Biochemist: The target is shikimate kinase from Cytobacillus, and the binder is an 86-residue minibinder.
Target sequence: MEDKSIVLIGFMGVGKTSIGTELAKKLHWGLIDTDERIEQQFGMSTSKIFLDHGEEVFRKAESELIEQLSAEEKQILSLGGGAFLNSKNREICLQNSTVVLIELSWENWLDRYPLIKDTRPKLNGLSTDEMYHLYKERQAHYQPYHLKINVDGKTAEEAAELIVSGIG
Starting binder sequence: SYSPEEVDRFMEEESAKNPELKEFFKKLRKLFYNGAKERGKTDEEAEAELRETVDAGIDKFRNGISVEEFKEYLLEYAADTLGLMN

Co-folded model of the target and the binder:
Amino acid sequence: MEDKSIVLIGFMGVGKTSIGTELAKKLHWGLIDTDERIEQQFGMSTSKIFLDHGEEVFRKAESELIEQLSAEEKQILSLGGGAFLNSKNREICLQNSTVVLIELSWENWLDRYPLIKDTRPKLNGLSTDEMYHLYKERQAHYQPYHLKINVDGKTAEEAAELIVSGIG
Amino acid sequence: SYSPEEVDRFMEEESAKNPELKEFFKKLRKLFYNGAKERGKTDEEAEAELRETVDAGIDKFRNGISVEEFKEYLLEYAADTLGLMN
């Protein structure tokens, strides 16, 4: 069985890190959330990194981390928002890792929205139609991938089981 | 929401009262202006995004959230606007 890294991608609110935690338990692998690792490296939140150091500094740190970690074995990478939009990051992940898209339908995503809106101030001001357009627009950003898992109605543990089964 | 002139006045007045907010607004403006040309935005569009961001927080600030809470709220709003956390 291959031990090459697994990269989790997906829109906000789909549960990437929660699913990654359960997957790490099942495989006895490590889990790295790229935003958290960058925060540890700088000693501050991602938002403060953007403010104090600039977007370019953050994106460079992000790409270096992805290149390093995707090449390691027995690691699960939960990518921060925007990381997979960078074509070089995407290509490296597809070459070095098994890229798993975590998909949540619009209806199920909308059900979760009340739980995430308080942490995302701009989203709190969007109409349902504006949210739908954002959701649809962002779905195009999460390709290509090796495996897609739909998580409608599933716990993080159930979703992790689907990933293990899908990888084989 | 506040007019552009009202938002500008708010930033000027609060910057005069509080050096911490003065420095924060300076950094926030720099964040919107850096890379604006690379993202296809004019300086005017960058300034409008700054105003929208500040506007989103004025009532919360006037209703008594701390300076630190205000800065955090605006920064999270800005990050969403710029697509930095998507």
Structures and binding effects alike are computed inferences here, not observations. The first variant puts glutamic acid in place of the binder's Asp80, on helix 4. What does Asp80 do in the starting design, and what follows from the substitution?

Structural biologist: Asp80 lies against the target's Arg120 and Lys122 and forms a salt bridge with Arg120. With glutamic acid there, predicted binding is essentially unchanged, so the starting design remains the reference. Glu80 still contacts Arg120 and Lys122, adds Pro121, and its side chain hydrogen-bonds to the backbone of Lys122 and Leu123. Both residues are acidic, which probably matters more beside two basic target residues than the extra length does.

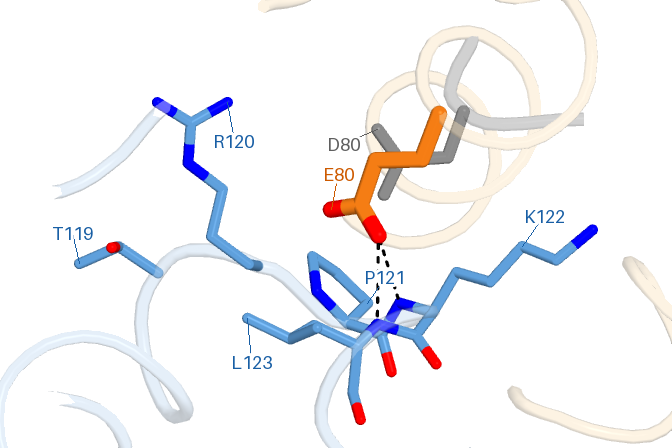
Glutamic acid in place of the binder's Asp80, near target residues Thr119, Arg120, Pro121, Lys122 and Leu123; the old side chain is gray, the new one orange and the target's residues blue. Dashes in these pictures mark polar contacts in a single prediction; the text goes by what most predictions agree on, which may be fewer bonds.

Biochemist: Next is alanine in place of the binder's Leu75, also on helix 4. What does the leucine touch?

Structural biologist: Leu75 rests on the target's Ser47, Lys48 and Leu51. The substitution is favored by the calculation, and Ala75 is carried forward into the reference. Alanine itself makes only slight contact with Ser47 and Leu51. The gains appear nearby: the binder's Ala79 now meets Ser47 and Phe50, and the side chain of Asp80 hydrogen-bonds to the backbone of Lys122. A likely reading is that a smaller residue at 75 lets its neighbors on the helix sit closer to the target.

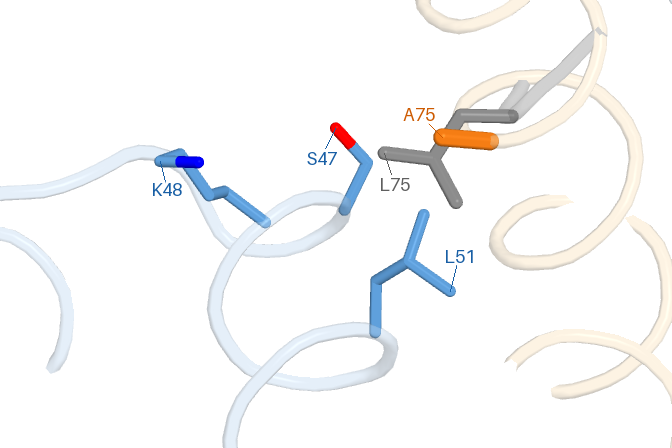
Alanine in place of the binder's Leu75, near target residues Ser47, Lys48 and Leu51.

Biochemist: The following variant makes two substitutions on helix 4 at once: glutamine in place of Glu76 and lysine in place of Ala79. What are the old residues doing?

Structural biologist: Glu76 sits against the target's Pro121, and Ala79 touches Ser47 and Phe50. The modelled interface improves with the pair, and both substitutions join the reference. Gln76 keeps the Pro121 contact. Lys79 covers Thr46 as well as Ser47 and Phe50, and Ala75 now rests more firmly on Ser47. There are losses too: the hydrogen bond from Asp80 to the backbone of Lys122, and one from the backbone of the binder's Leu82 to Arg59. The longer lysine plausibly helps by covering more surface, but this variant alone cannot divide the credit between the two changes.

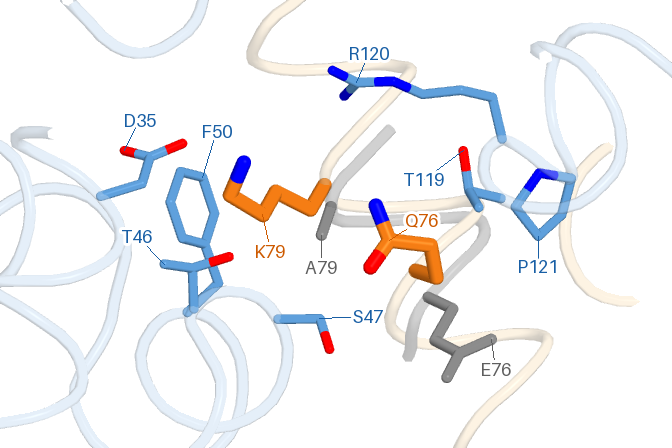
Glutamine in place of the binder's Glu76 and lysine in place of Ala79, near target residues Asp35, Thr46, Ser47, Phe50, Thr119, Arg120 and Pro121.

Biochemist: With those neighbors changed, position 75 comes up again: leucine in place of Ala75. What is at stake?

Structural biologist: Ala75 contributes a contact with the target's Ser47. The leucine variant is inferior by the score, and by a wide margin, so the reference keeps alanine. Leu75 touches both Ser47 and Leu51, and Lys79 gains a hydrogen bond to Thr46. Yet the whole binder shifts, and two salt bridges disappear: the binder's Arg39 with Glu55, and Asp80 with Arg120. The bulkier side chain probably gains its own contact at the expense of the surrounding fit.

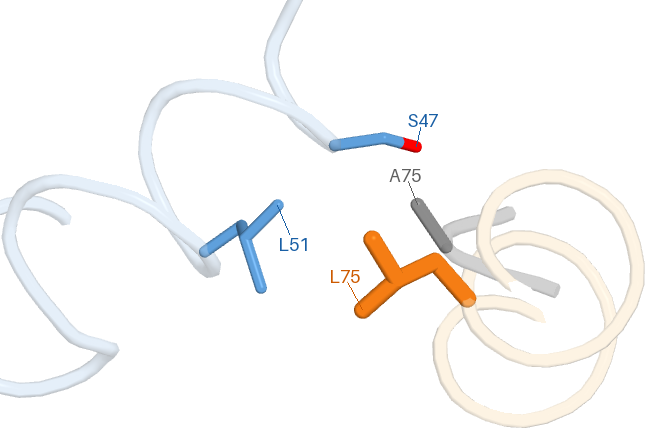
Leucine in place of the binder's Ala75, near target residues Ser47 and Leu51.

Biochemist: What about methionine in place of Leu82, farther along helix 4?

Structural biologist: Leu82 rests on the target's Phe50. Predicted binding stays about level with methionine, and the reference does not change. Met82 holds on to Phe50 and also reaches Glu55, while Asp80 regains its side-chain hydrogen bond to the backbone of Lys122. One flexible hydrophobic residue seems to serve about as well as the other here.

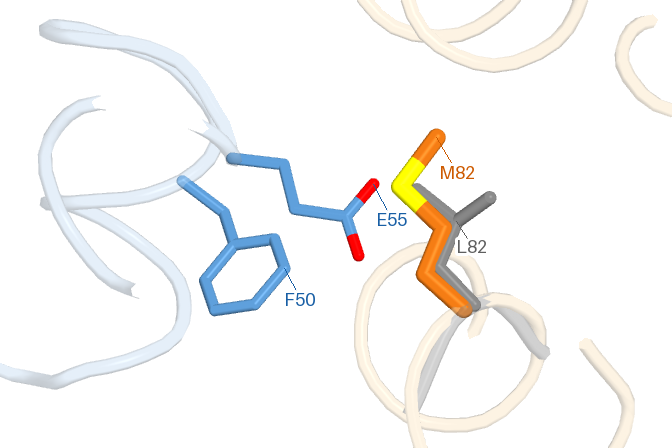
Methionine in place of the binder's Leu82, near target residues Phe50 and Glu55.

Biochemist: Now two aromatic residues arrive together near the end of helix 4: phenylalanine in place of Leu82 and tyrosine in place of Met85. What do they displace?

Structural biologist: Leu82 covers the target's Phe50, and Met85 lies against Lys122. The pair is strongly disfavored by the calculation, and the reference stands. The prediction does not settle on a reliable placement for this variant, so there are no new contacts to interpret. Nor can the loss be assigned to either residue; added aromatic bulk is a possible cause, no more than that.

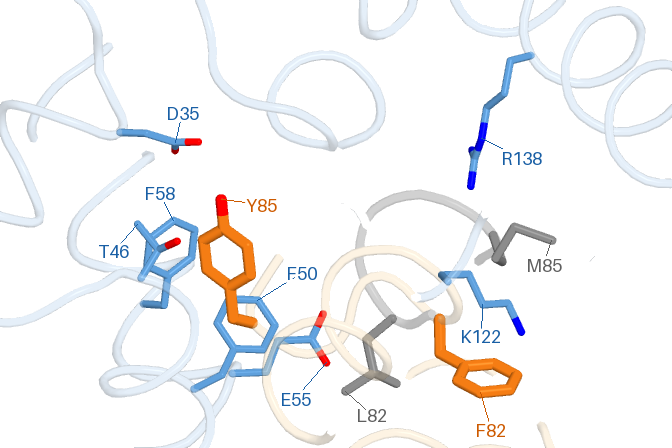
Phenylalanine in place of the binder's Leu82 and tyrosine in place of Met85, laid onto the earlier design's pose, near target residues Asp35, Thr46, Phe50, Glu55, Phe58, Lys122 and Arg138.

Biochemist: Methionine is slimmer and more flexible than leucine. How does it do in place of Ala75, which touches Ser47?

Structural biologist: The modelled interface deteriorates sharply, and Ala75 stays in the reference. Met75 makes more contact of its own, with the target's Ser47, Phe50 and Leu51, but the binder shifts again. The binder's Lys27 loses its salt bridge with Asp52, Lys79 comes away from Ser47, and Leu84 comes away from Met12. As with leucine, the likely problem is size.

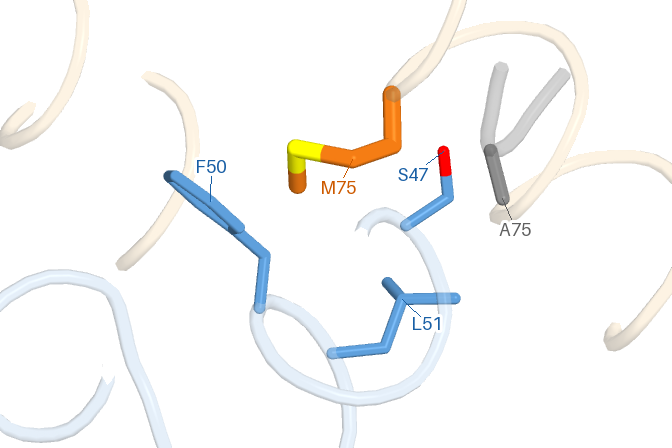
Methionine in place of the binder's Ala75, near target residues Ser47, Phe50 and Leu51.

Biochemist: Consider glutamic acid in place of Gly83, near the end of helix 4. Does the glycine do much?

Structural biologist: Very little: it only grazes the target's Arg59, Gly82, Leu85 and Arg138. The glutamic acid variant is superior by the score, and Glu83 enters the reference. Its side chain forms a salt bridge with Arg59 and lies against Phe50, while its backbone hydrogen-bonds to Arg138. The backbone hydrogen bond from Leu84 to Arg138 is lost. An acidic side chain beside a basic target residue is the probable source of the gain.

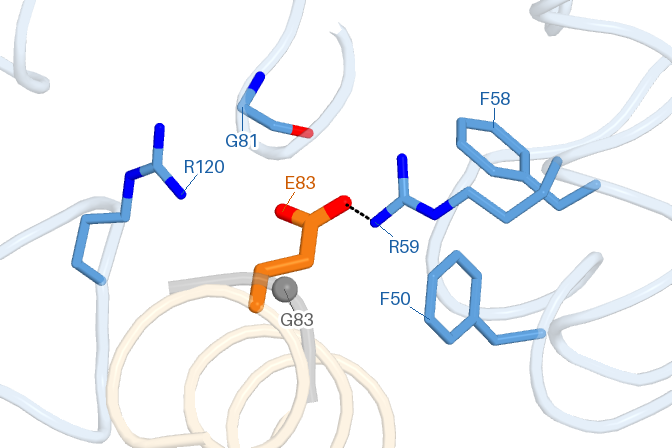
Glutamic acid in place of the binder's Gly83, near target residues Phe50, Phe58, Arg59, Gly81 and Arg120.

Biochemist: Since the reference now carries Glu83, leucine in place of Ala75 is tried once more. Does the new context matter?

Structural biologist: Ala75 still has its contact with Ser47, and predicted binding is again greatly reduced when leucine replaces it. The reference keeps alanine. Leu75 touches Ser47 and Leu51, and Gln76 gains a hydrogen bond to Ser47. In exchange, the binder's Leu28 leaves Leu51, and Glu83 moves off Phe50 toward Gly81. The same inference holds: a larger residue at 75 seems to disturb its surroundings.

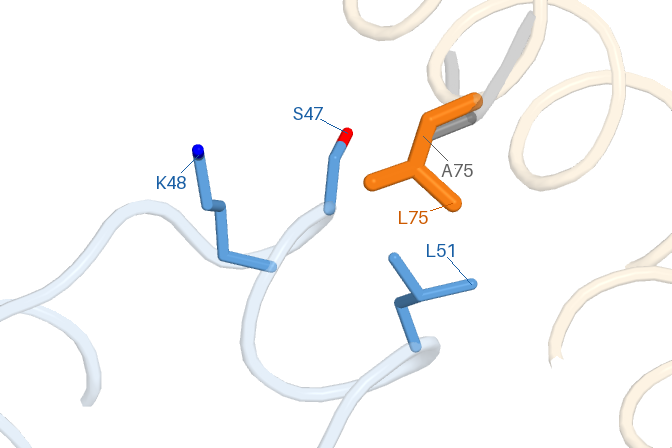
Leucine in place of the binder's Ala75, in the design carrying Glu83, near target residues Ser47, Lys48 and Leu51.

Biochemist: Moving to helix 3, what does aspartic acid do in place of Glu52?

Structural biologist: Glu52 forms a salt bridge with the target's Lys122. The score barely distinguishes the two residues, so the reference stays as it is. Asp52 keeps the salt bridge, and the backbone of Leu84 gains a hydrogen bond to Arg138. Retaining the negative charge probably explains the tolerance.

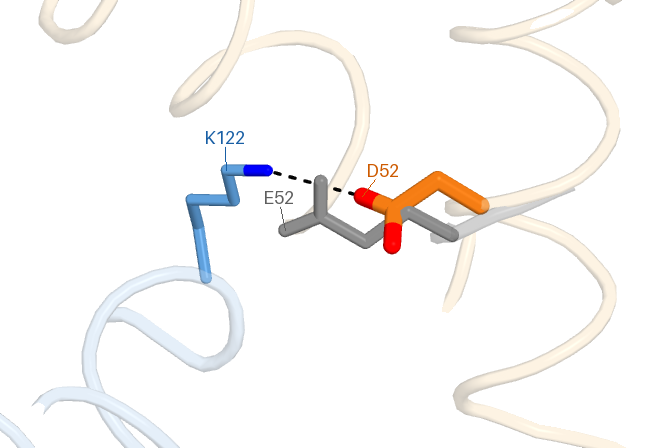
Aspartic acid in place of the binder's Glu52, near target residue Lys122.

Biochemist: A charge-preserving change on helix 2, then: arginine in place of Lys27.

Structural biologist: Lys27 rests on the target's Leu51 and forms a salt bridge with Asp52. Despite the shared positive charge, arginine is heavily disfavored by the calculation, and Lys27 stays. Arg27 touches Leu51 and Gly54 and hydrogen-bonds to the backbone of Leu51 and Asp52, but the salt bridge with Asp52 is gone. Glu83 also leaves Phe50, though it picks up a salt bridge with Arg120. The lost salt bridge may contribute, but the contacts do not fully account for so large a drop.

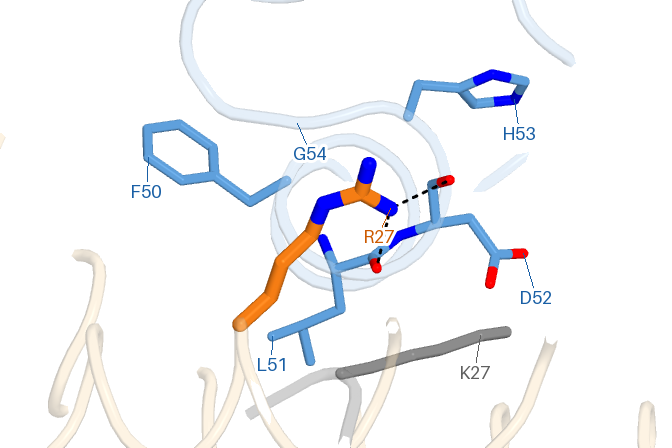
Arginine in place of the binder's Lys27, near target residues Phe50, Leu51, Asp52, His53 and Gly54.

Biochemist: What if serine takes the place of Lys79, which covers Thr46, Ser47 and Phe50?

Structural biologist: The variant is far inferior by the score, so lysine remains in the reference. Ser79 still meets Ser47 and Phe50 but no longer Thr46. On helix 2, Phe24, Lys27 and Leu28 all lose contact with the target's Leu51. Glu83 gains a salt bridge with Arg120 but comes close to Asp35, which has the same charge. Serine is probably too short to replace what lysine covers.

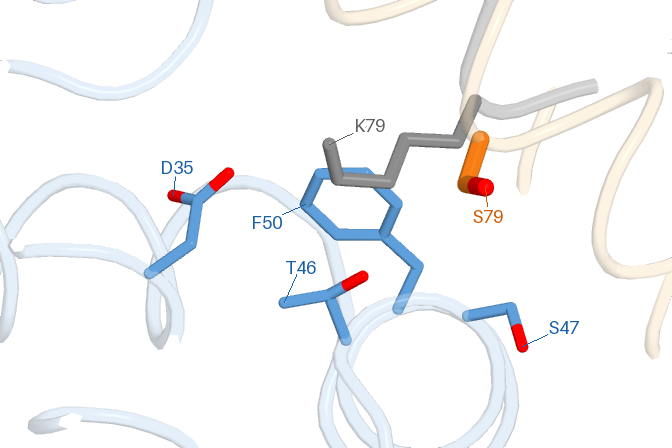
Serine in place of the binder's Lys79, near target residues Asp35, Thr46, Ser47 and Phe50.

Biochemist: Two neighbors change together next: tyrosine in place of Lys79 and isoleucine in place of Asp80.

Structural biologist: Lys79 has the contacts just described. Asp80 lies against Arg120 and Lys122, with a salt bridge to Arg120 and a side-chain hydrogen bond to the backbone of Lys122. Predicted binding is reduced with the pair, and neither change is kept. Tyr79 covers the same three residues as lysine. Ile80 still touches Arg120 and Lys122 but, being uncharged and nonpolar, can supply neither the salt bridge nor the hydrogen bond. That loss is a plausible cause, although the two substitutions are not separated here.

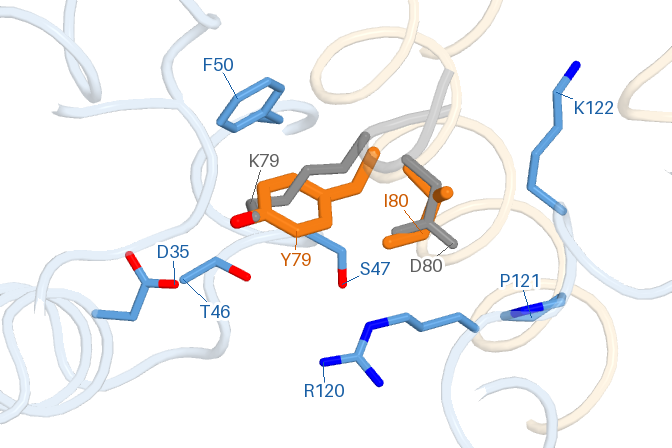
Tyrosine in place of the binder's Lys79 and isoleucine in place of Asp80, near target residues Asp35, Thr46, Ser47, Phe50, Arg120, Pro121 and Lys122.

Biochemist: And glutamine in place of Tyr77, on the same helix?

Structural biologist: Tyr77 lies against the target's Pro121 and Lys122. The modelled interface deteriorates badly without it, and the reference retains tyrosine. Gln77 touches Pro121 only. Around it, Gln76 leaves Pro121, Asp80 leaves Lys122, and Glu83 leaves Phe50, while Lys79 gains a salt bridge with Asp35. Glutamine lacks the broad aromatic ring, which likely suits the proline and lysine better.

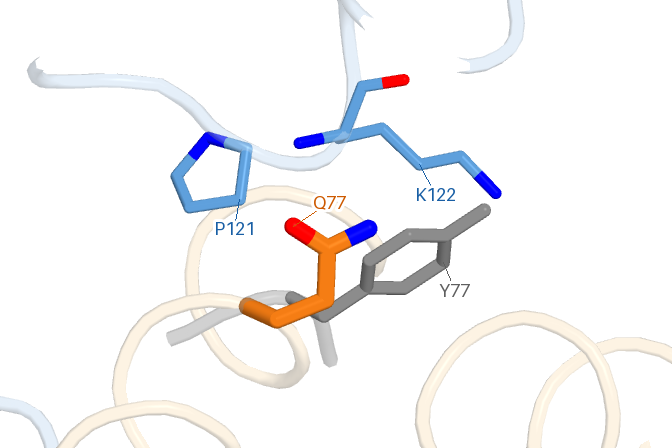
Glutamine in place of the binder's Tyr77, near target residues Pro121 and Lys122.

Biochemist: Position 80 can also be examined alone, with tyrosine in place of Asp80. How does that compare?

Structural biologist: The aspartic acid brings the salt bridge with Arg120 and the hydrogen bond to the backbone of Lys122. Tyrosine is strongly disfavored by the calculation, and Asp80 stays. Tyr80 spreads over the target's Met12, Arg120, Lys122 and Leu123, but both polar interactions vanish, and Glu83 loses its contacts with Phe50 and Arg59. Extra surface apparently does not make up for the missing negative charge.

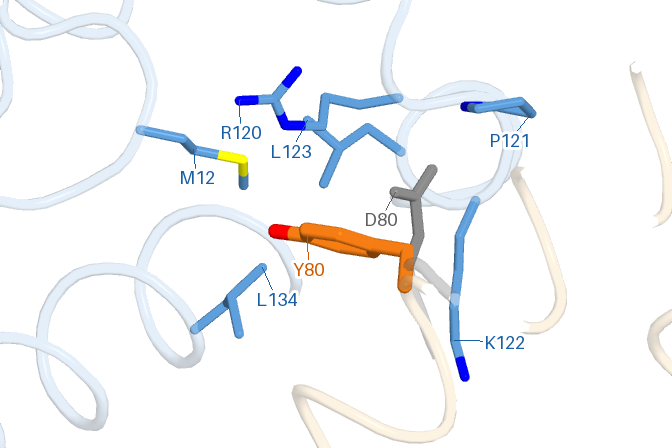
Tyrosine in place of the binder's Asp80, near target residues Met12, Arg120, Pro121, Lys122, Leu123 and Leu134.

Biochemist: Back on helix 2, how does threonine do in place of Leu28?

Structural biologist: Leu28 rests on the target's Leu51. Threonine hardly touches it, yet predicted binding holds steady, and the reference is left alone. The backbone of Leu84 gains a hydrogen bond to Arg138, which might offset the lost hydrophobic contact, though the contacts do not settle the matter.

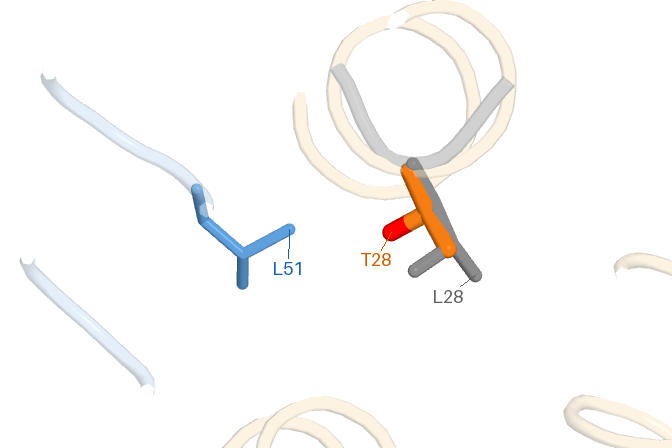
Threonine in place of the binder's Leu28, near target residue Leu51.

Biochemist: Which design, then, is the overall best?

Structural biologist: The reference carrying Ala75, Gln76, Lys79 and Glu83, which is far superior to the starting design by the score.
Final binder sequence: SYSPEEVDRFMEEESAKNPELKEFFKKLRKLFYNGAKERGKTDEEAEAELRETVDAGIDKFRNGISVEEFKEYLAQYAKDTLELMN

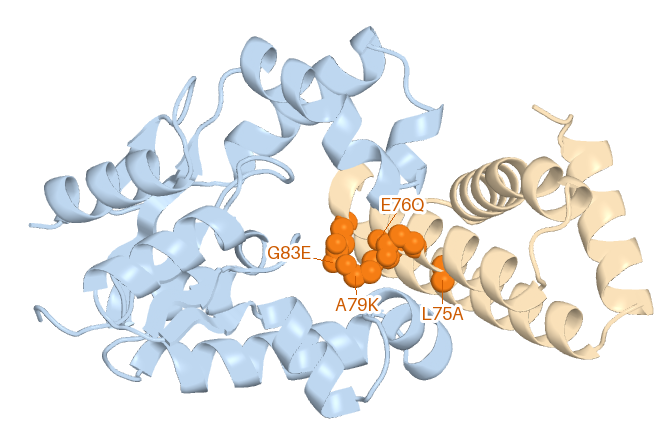
The whole final complex, with the target in pale blue, the binder in pale orange and the side chains that differ from the start as orange spheres.

Biochemist: What does this target want from a binder, as far as the predictions go?

Structural biologist: They favor a helix 4 that is small in one place and charged or aromatic in others. Position 75, facing Ser47, wants alanine: leucine and methionine both touch more and score far worse. Position 79 favors lysine over serine by a wide margin; tyrosine there is tested only alongside a change at 80. Position 80 wants a negative charge for Arg120 and Lys122. Aspartic and glutamic acid score alike in the starting design, whereas tyrosine does badly, as does isoleucine in its paired test.

Position 77 favors tyrosine against Pro121 and Lys122, and position 83 favors glutamic acid over glycine beside Arg59. On helix 2, position 27 favors lysine near Asp52, and arginine is a poor stand-in despite its charge. Other places are more forgiving: leucine or methionine at 82, either acidic residue at 52, and leucine or threonine at 28.

Some doubt remains. Gln76 is never separated from Lys79, so its own value is unknown, and the failure of Phe82 with Tyr85 cannot be assigned to either. The main things to avoid are bulk at 75 and the loss of the acidic group at 80. More broadly, a new side chain's added contacts are a poor guide if its neighbors lose theirs.